# Shaping a two-helix minibinder against a Lactococcus DUF1642 protein

The target is a DUF1642 domain-containing protein from Lactococcus, and the sequence here may be just one domain of it.

Target sequence: MTKFEEEFNYLIELSGKVLTGKIEAEEFETHRAIFLNKYGKKQQPEIPEVPQFVAEWYEENKGSLDYMIFETCRNLTDESTDEFENWFGYDNNKAITTLVNMKNGYTVKEKRFYLKHKLTGQFLAKRNQKIEHQKYFFWTGENPLTHSIGTAWELKFTQKEIDSMGADSYEQIDVGDD

The site is a largely helical surface near the N-terminus. Phe4, Phe8, Leu11, Ile12, Val18, Leu19, Phe28, Phe35, Leu36 and Tyr39 give it a hydrophobic character, interrupted by polar residues such as Thr2, Glu5, Asn9, Ser15 and Arg32. The binder is a 68-residue miniprotein that meets it with two helices.

Starting design: SREEKRRIYERIRRRIEDLLRGLERARREVRESGLGKKMKFALFQAINKQEMILRALLQDIEEFIEAL

Predicted complex (target, then binder):
């Protein structure tokens, strides 16, 4: 019998002690929470969405993940210009939890760009709808770099979309995280 | 292995399901008993509490199975 099965069966036995009044329900819930923390959260975490540079770091370092996380923590400084170190240090609890959860799968937060026509200065736009024949329009509203655009139109494109459309006539302007 | 984990998790799930079926039988027996209202109420509260706990454990093992 595996350790997992032994410990789960112990929870089932404890539940019976709640029925007979030998323990309180809150005590049972404490034991269940400890079990789930040991097996559940680490086995079935939420699938994290991470920046590309985090994914690259993870793939390079996942062979010795625990050690590399420890080294990163030990070497953090507030004066680092390294993009990963700045991401890691912003919220250590989230960064460490995120990296540990990536072993169960992750998605990459796709970098997005405005496309500004090199000759006319006009921004490219598409409708926020999934249709079979995607049409592109020159944006005639407010400057997207300084104004909110609303929800009917999308002016931000992923690198995959840009590559598929052949956008050589456009300057790609990084959207940033703001 | 994944197949071995599945067999273990399914065995645990079946045990919990068996216990829940036992609680349904116990509830029926209390309902059909000649016990007074206060005693029936106390027994139903104990059965309801146990059912809630077992259903939480059932959900937990089902999530482990789905993660396979």
């Amino acid at each position: 019998m595996t350790k997992f099965e032994e410990e789960f069966n112990y929870l089932i036995e404890l539940s019976g002690k709640v029925l007979t009044g030998k323990i309180e329900a809150e005590e049972f819930e404490t034991h269940r929470a400890i079990f789930l923390n040991k097996y559940g959260k680490k086995q079935q975490p939420e699938i994290p969405e991470v920046p590309q540079f985090v994914a690259e770091w993870y793939e390079e370092n996942k062979g010795s993940l625990d050690y590399m996380i420890f080294e990163t923590c030990r070497n953090l400084t507030d004066e680092s210009t390294d993009e990963f170190e700045n991401w890691f240090g912003y919220d250590n609890n989230k960064a460490i939890t995120t990296l540990v959860n990536m072993k169960n799968g992750y998605t990459v937060k796709e970098k997005r760009f405005y496309l500004k026509h090199k000759l006319t200065g006009q921004f490219l736009a598409k409708r926020n709808q999934k249709i079979e024949h995607q049409k592109y329009f020159f944006w005639t509203g407010e400057n997207p770099l300084t104004h909110s655009i609303g929800t009917a139109w999308e002016l931000k494109f992923t690198q995959k979309e840009i590559d598929s459309m052949g956008a050589d006539s456009y300057e790609q302007i990084d959207v940033g995280d703001d | 292995s994944r197949e071995e984990k599945r067999r273990i998790y399914e065995r645990i799930r079946r045990r919990i399901e068996d216990l829940l079926r036992g609680l349904e039988r116990a509830r029926r027996e209390v309902r059909e008993s000649g016990l007074g209202k206060k005693m029936k109420f106390a027994l139903f509260q104990a059965i309801n509490k146990q059912e809630m706990i077992l259903r939480a454990l059932l959900q937990d093992i089902e999530e482990f199975i789905e993660a396979l």

Structures and outcomes alike are computed, with each mutation's effect judged from a predicted complex rather than measured. Every step mutates the binder and is compared with the template, the best design up to that point.

## Step 1: Ile16→Gln + Leu54→Ala

This pair is predicted to be very damaging. In the template, Ile16 on the first helix rests against the target's Phe8 and Ile12, while Leu54 on the second only grazes its Ser15. The variant has no reliable placement on the target. A polar amide facing hydrophobic residues is a plausible cause, though shrinking Leu54 may also contribute.

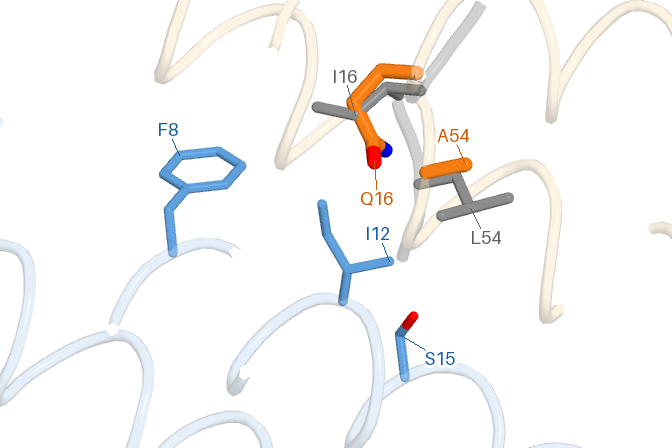
Ile16→Gln + Leu54→Ala near target Phe8, Ile12 and Ser15, with old side chains gray, new ones orange and target residues blue. Only one of the repeated predictions is pictured each time, with dashes for its possible hydrogen bonds; the text follows the consensus of the predictions, so the two can differ.

## Step 2: Tyr9→Val + Ile16→Leu + Gln50→His + Ala67→Ser

Computed binding drops sharply, and the model cannot settle on a complex. Three interface residues change at once: Tyr9 leans on the target's Phe4, Ile16 covers its Phe8 and Ile12, and Gln50 hydrogen-bonds to both the side chain and backbone of its Ser15. Histidine may not reproduce that geometry, but the blame cannot be assigned. Ala67 has no consistent contact to lose.

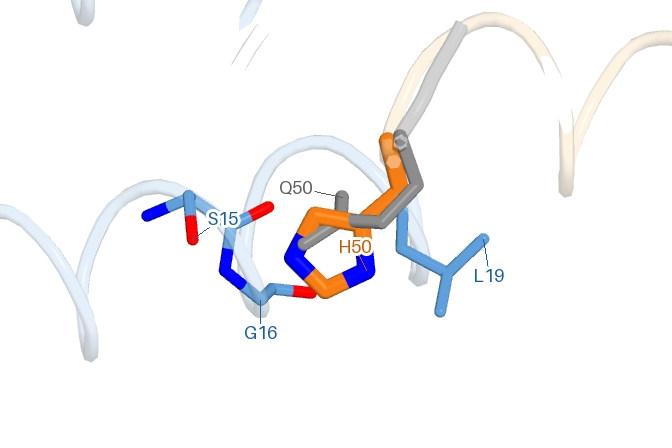
Gln50→His, overlaid on the template's pose, near target Ser15, Gly16 and Leu19.

## Step 3: Arg15→Leu + Asp60→Ile

The variant comes out far behind in the prediction, with no dependable pose. Arg15 donates a hydrogen bond to the target's Asn9, and Asp60 forms a salt bridge with its Arg32 while touching Phe8 and Leu36. Hydrocarbon side chains can make neither polar interaction, which may explain the loss.

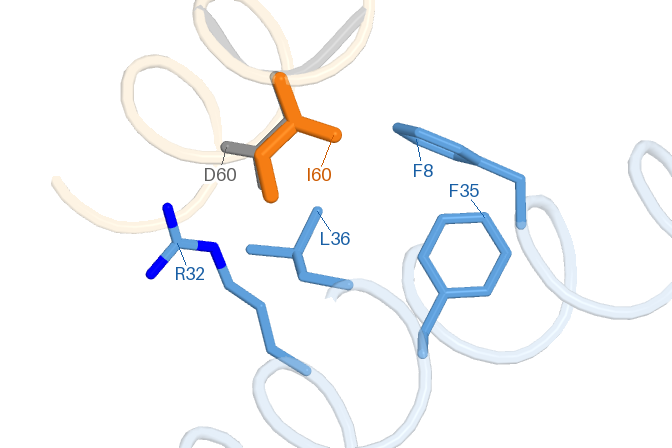
Asp60→Ile, overlaid on the template's pose, among target Phe8, Arg32, Phe35 and Leu36.

## Step 4: Tyr9→Gln + Ala46→Asp

Predicted binding falls steeply, leaving the complex uncertain. Glutamine takes away the ring that meets the target's Phe4, and aspartate puts a charge where Ala46 brushes its Leu19. Either could be a poor match for a nonpolar neighbor.

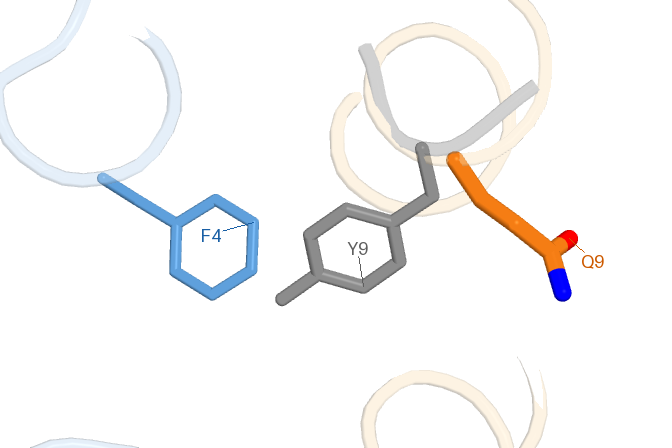
Tyr9→Gln, overlaid on the template's pose, beside target Phe4.

## Step 5: Tyr9→Ile + Leu57→Ala

These mutations are predicted to do heavy damage, and no clear binding mode emerges. Leu57 sits at the center of the interface, against the target's Phe8, Leu11, Ile12 and Phe28. Alanine would probably leave a cavity there, although the simultaneous loss of the Tyr9 ring clouds the attribution.

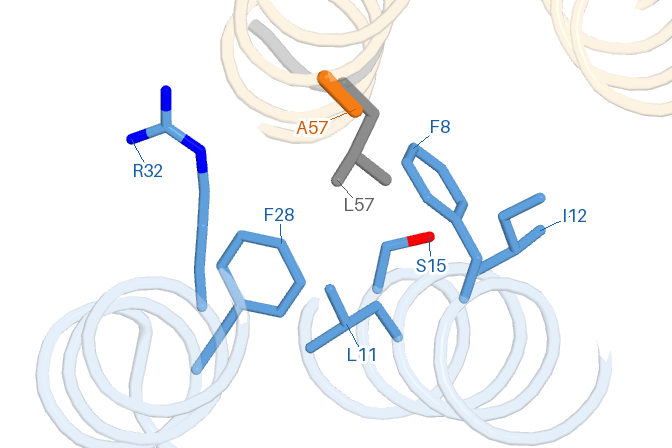
Leu57→Ala, overlaid on the template's pose, facing target Phe8, Leu11, Ile12 and Phe28.

## Step 6: Arg15→Lys + Asp60→Met

Computed binding goes down, and the pose is unreliable. Lysine keeps the positive charge near the target's Asn9, with a shorter reach. Methionine could suit the target's Phe8 and Leu36 but cannot pair with its Arg32, so the missing salt bridge is a reasonable suspect.

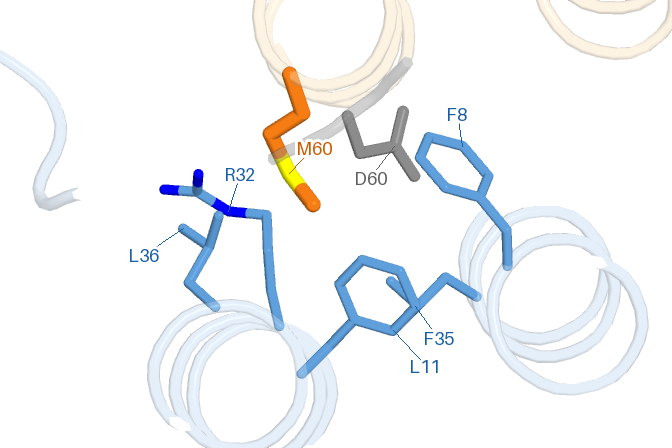
Asp60→Met near target Phe8, Arg32 and Leu36.

## Step 7: Arg11→Leu + Leu19→Met

This design comes out behind in the prediction and cannot be placed with confidence. Leucine removes the salt bridge from Arg11 to the target's Glu5. That seems the likelier cost, since the binder's Leu19 only skims the target's Ile12 and methionine is chemically similar.

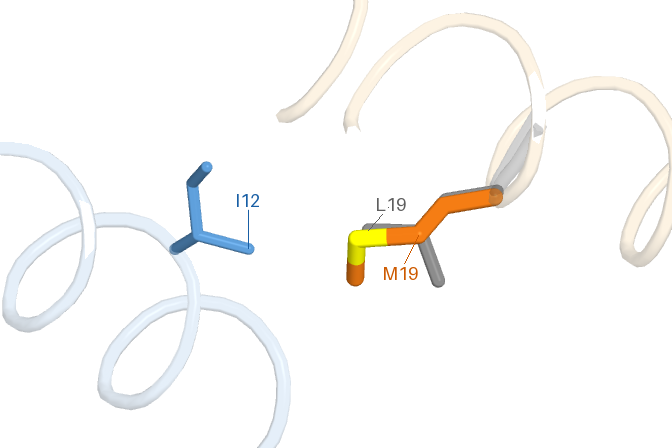
Leu19→Met, overlaid on the template's pose, next to target Ile12.

## Step 8: Lys5→Arg + Tyr9→Gln + Ile53→Val + Ile61→Phe

The set is predicted to be strongly damaging, with no trustworthy complex. Valine shortens the side chain lying against the target's Ser15, Val18 and Phe28. Phenylalanine adds bulk where Ile61 meets its Phe4 and Phe8, and the Tyr9 ring goes again. A gap, crowding or both could be responsible, while Lys5 has no regular target partner.

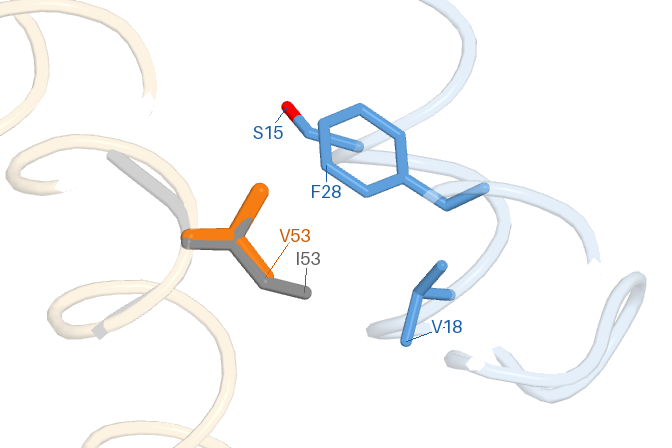
Ile53→Val, overlaid on the template's pose, near target Ser15, Val18 and Phe28.

## Step 9: Lys5→Pro + Ile12→Val + Gln50→Ala + Phe64→His

Modelled binding goes down by a wide margin, and the placement is unresolved. Phe64 nestles among the target's Phe4, Phe35, Leu36, Tyr39 and Gly40, surroundings that should suit polar histidine less well. The binder's Ile12 also shrinks beside the target's Phe4, Glu5 and Phe8, alanine cannot hydrogen-bond as Gln50 does, and proline may disturb the first helix. No single culprit can be picked out.

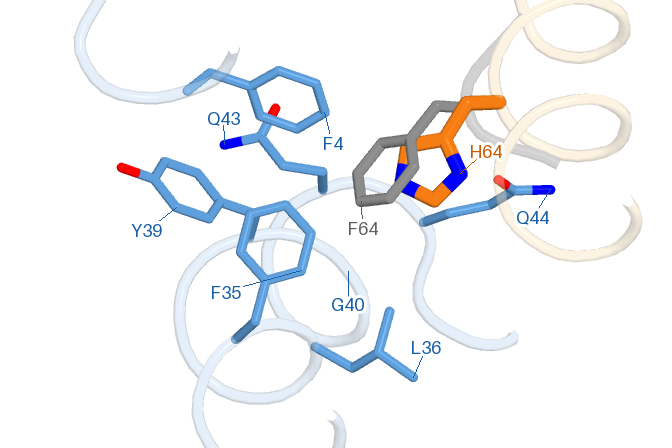
Phe64→His, overlaid on the template's pose, among target Phe4, Phe35, Leu36, Tyr39 and Gly40.

## Step 10: Arg15→Lys + Ile53→Leu

The pair is predicted to be highly advantageous and becomes the template. Leu53 meets the same target residues as isoleucine did: Ser15, Val18 and Phe28. Lys15 now only brushes the target's Asn9 and Ile12, and Gln50 loses its bond to the Ser15 backbone, so the contacts do not explain the gain. Leucine's different branching and greater helix preference may help, but neither mutation is tested alone.

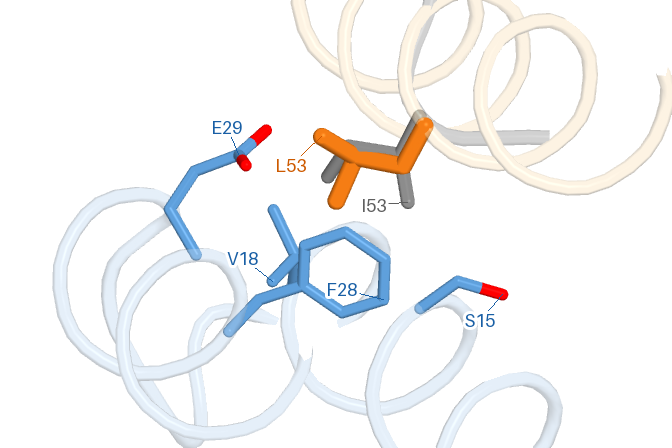
Ile53→Leu, with the old binder overlaid on the new pose, near target Ser15, Val18 and Phe28.

## Step 11: Arg11→Met + Leu53→Glu

Computed binding plunges, and the model no longer finds a convincing pose. Glutamate puts a charge against the target's Val18 and Phe28, where shedding water is probably costly. Methionine also gives up the salt bridge to the target's Glu5.

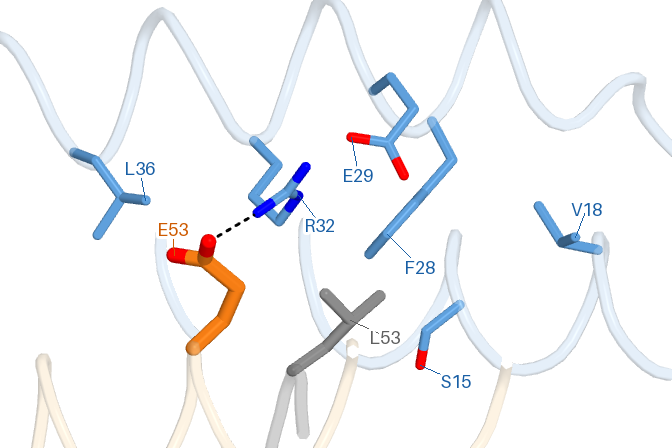
Leu53→Glu near target Ser15, Val18 and Phe28.

## Step 12: Phe41→Met + Asp60→Ser

This variant lands far behind in the prediction. Ser60 still hydrogen-bonds to the target's Arg32, but the charge pairing and the contact with Leu36 are gone. In this template Phe41 touches the target's Cys73, Leu76, Phe88 and Gly89, outside the main site, and methionine does not hold those contacts.

Elsewhere, Leu57 picks up the target's Arg32 and Phe64 its Gly40, while Ile8 leaves its Thr2 and Gln50 loses the remaining bond to its Ser15. With isoleucine, methionine and serine all appearing in losing variants, the charge at position 60 looks valuable, though it never changes alone.

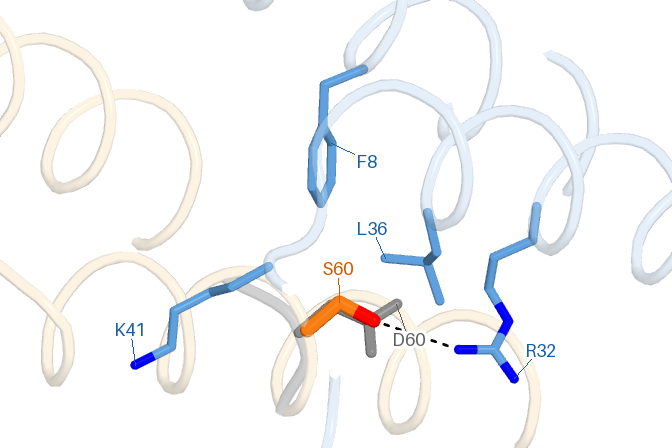
Asp60→Ser near target Phe8, Arg32 and Leu36.

## Step 13: Lys5→Arg + Ile8→Glu

Computed binding goes up, and both mutations join the template. Glu8 keeps isoleucine's contacts with the target's Thr2 and Glu5, and adds hydrogen bonds to Thr2 and the Glu5 backbone. These may outweigh having a second negative charge close to Glu5. Arg5, like lysine, has no lasting target contact, though an indirect effect is possible.

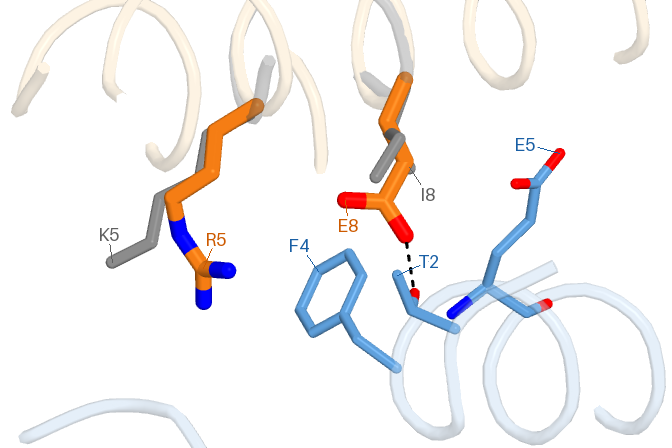
Ile8→Glu + Lys5→Arg near target Thr2, Phe4 and Glu5.

## Step 14: Leu23→Gln + Phe41→Glu + Gln50→Arg + Gln59→Met

The combination comes out ahead in the prediction, and all four mutations are carried forward. Arg50 keeps the hydrogen bond to the target's Ser15 and the contact with its Leu19, then adds a bond to the backbone of its Ile12 and a contact with Gly16. A long side chain tipped with hydrogen-bond donors seems well suited here, though the credit cannot be separated.

Gln23 and Met59 make only glancing contact with the target's Leu19 and Arg32, respectively, and Lys49 slips off its Val18. Position 41 has no consistent contact before or after, which casts doubt on the outlying Phe41 contacts of step 12.

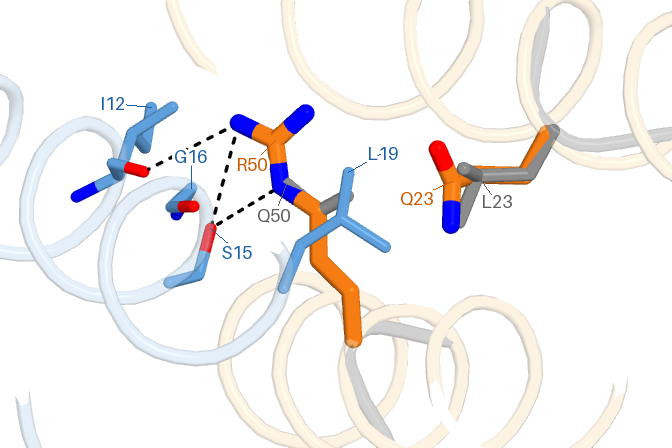
Gln50→Arg + Leu23→Gln, with the old binder overlaid on the new pose, near target Ile12, Ser15, Gly16 and Leu19.

## Step 15: Leu57→Phe + Ile61→Trp

Predicted binding falls dramatically, with no credible pose. Leu57 and Ile61 both press on the target's Phe8, with its Leu11, Ile12 and Phe28 around the first and Phe4 beside the second. Two large rings probably overfill this space.

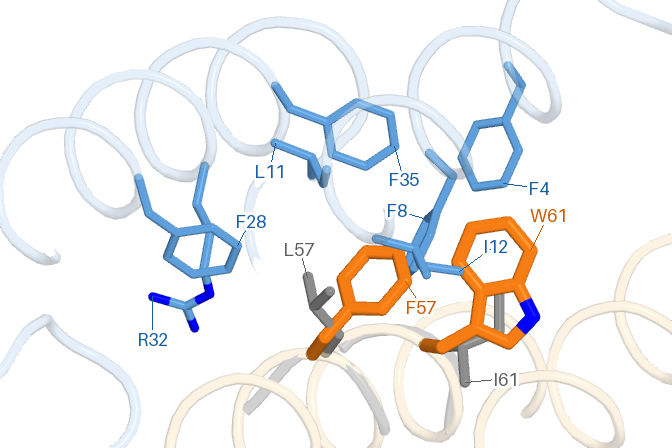
Leu57→Phe + Ile61→Trp, overlaid on the template's pose, against target Phe4, Phe8, Leu11, Ile12 and Phe28.

## Step 16: Glu8→Gln + Ala56→Ile

The changes are predicted to be damaging. Gln8 keeps the hydrogen bond to the target's Thr2 and removes the like-charge pairing with its Glu5, but loses the bond to the Glu5 backbone. Ile56 leans more fully on the target's Arg32, and Lys49 regains its Val18. The lost backbone bond may matter more than these additions, or β-branched isoleucine may sit less well in the helix.

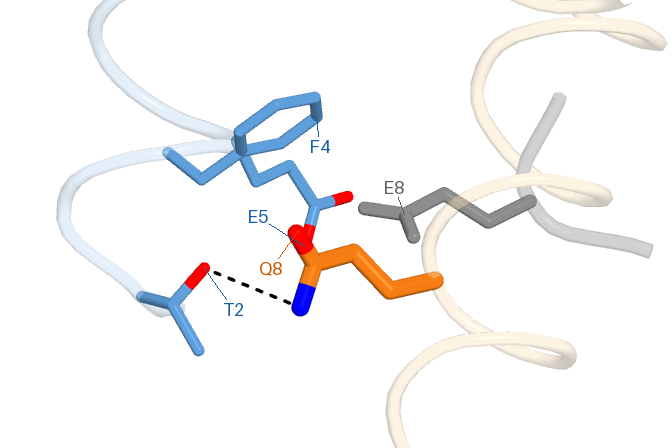
Glu8→Gln near target Thr2, Phe4 and Glu5.

## Step 17: Arg5→Phe + Glu62→Leu

Computed binding goes down. Neither position holds a target contact before or after, and Lys49 again picks up the target's Val18, so the interface offers no explanation. Replacing charged residues with hydrophobic ones may affect the binder itself.

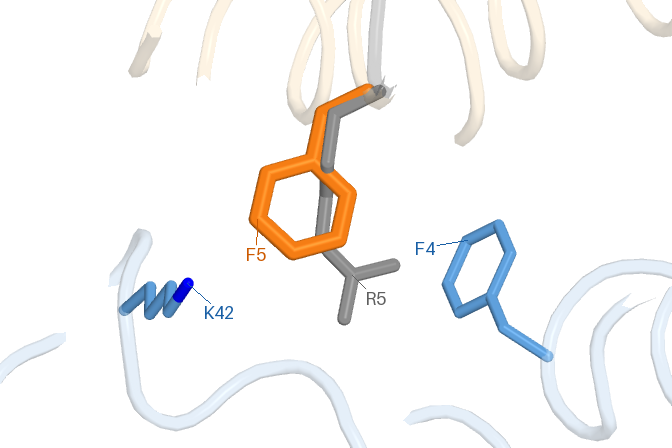
Arg5→Phe with target Phe4 and Lys42.

## The resulting design

The best design is the template from step 14, which is far ahead of the start in predicted binding and has a confidently modelled interface. It carries Lys5→Arg + Ile8→Glu + Arg15→Lys + Leu23→Gln + Phe41→Glu + Gln50→Arg + Ile53→Leu + Gln59→Met. In this model, Lys15 does hydrogen-bond to the target's Asn9.

Final sequence: SREERRREYERIRRKIEDLLRGQERARREVRESGLGKKMKEALFQAINKREMLLRALLMDIEEFIEAL

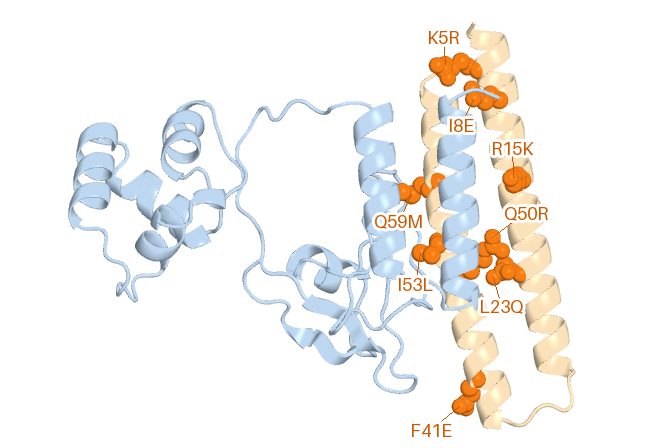
The final complex, with the target pale blue, the binder pale orange and side chains that differ from the start shown as orange spheres.

## What this target wants

The predictions favor a hydrophobic center built from medium-sized aliphatic side chains. The binder's Ile12, Ile16, Leu57 and Ile61 surround the target's Phe8, and Leu53 covers its Val18 and Phe28. Aromatic rings belong at one end, where Tyr9 meets the target's Phe4 and Phe64 lies against its Phe35, Leu36 and Tyr39.

Around that center, they favor matched polar partners: Arg11 for the target's Glu5, Asp60 for its Arg32, Lys15 for its Asn9, Glu8 for its Thr2 and Glu5 backbone, and Arg50 for its Ser15 and Ile12 backbone.

Since mutations always come in groups, the warnings apply to patterns more than to single residues. The predictions disfavor shrinking the central side chains, swapping them for large rings, putting polar groups at positions 16, 53 or 64, giving up either salt bridge, and adding hydrophobic residues at positions 5 and 62, which have no steady target contact.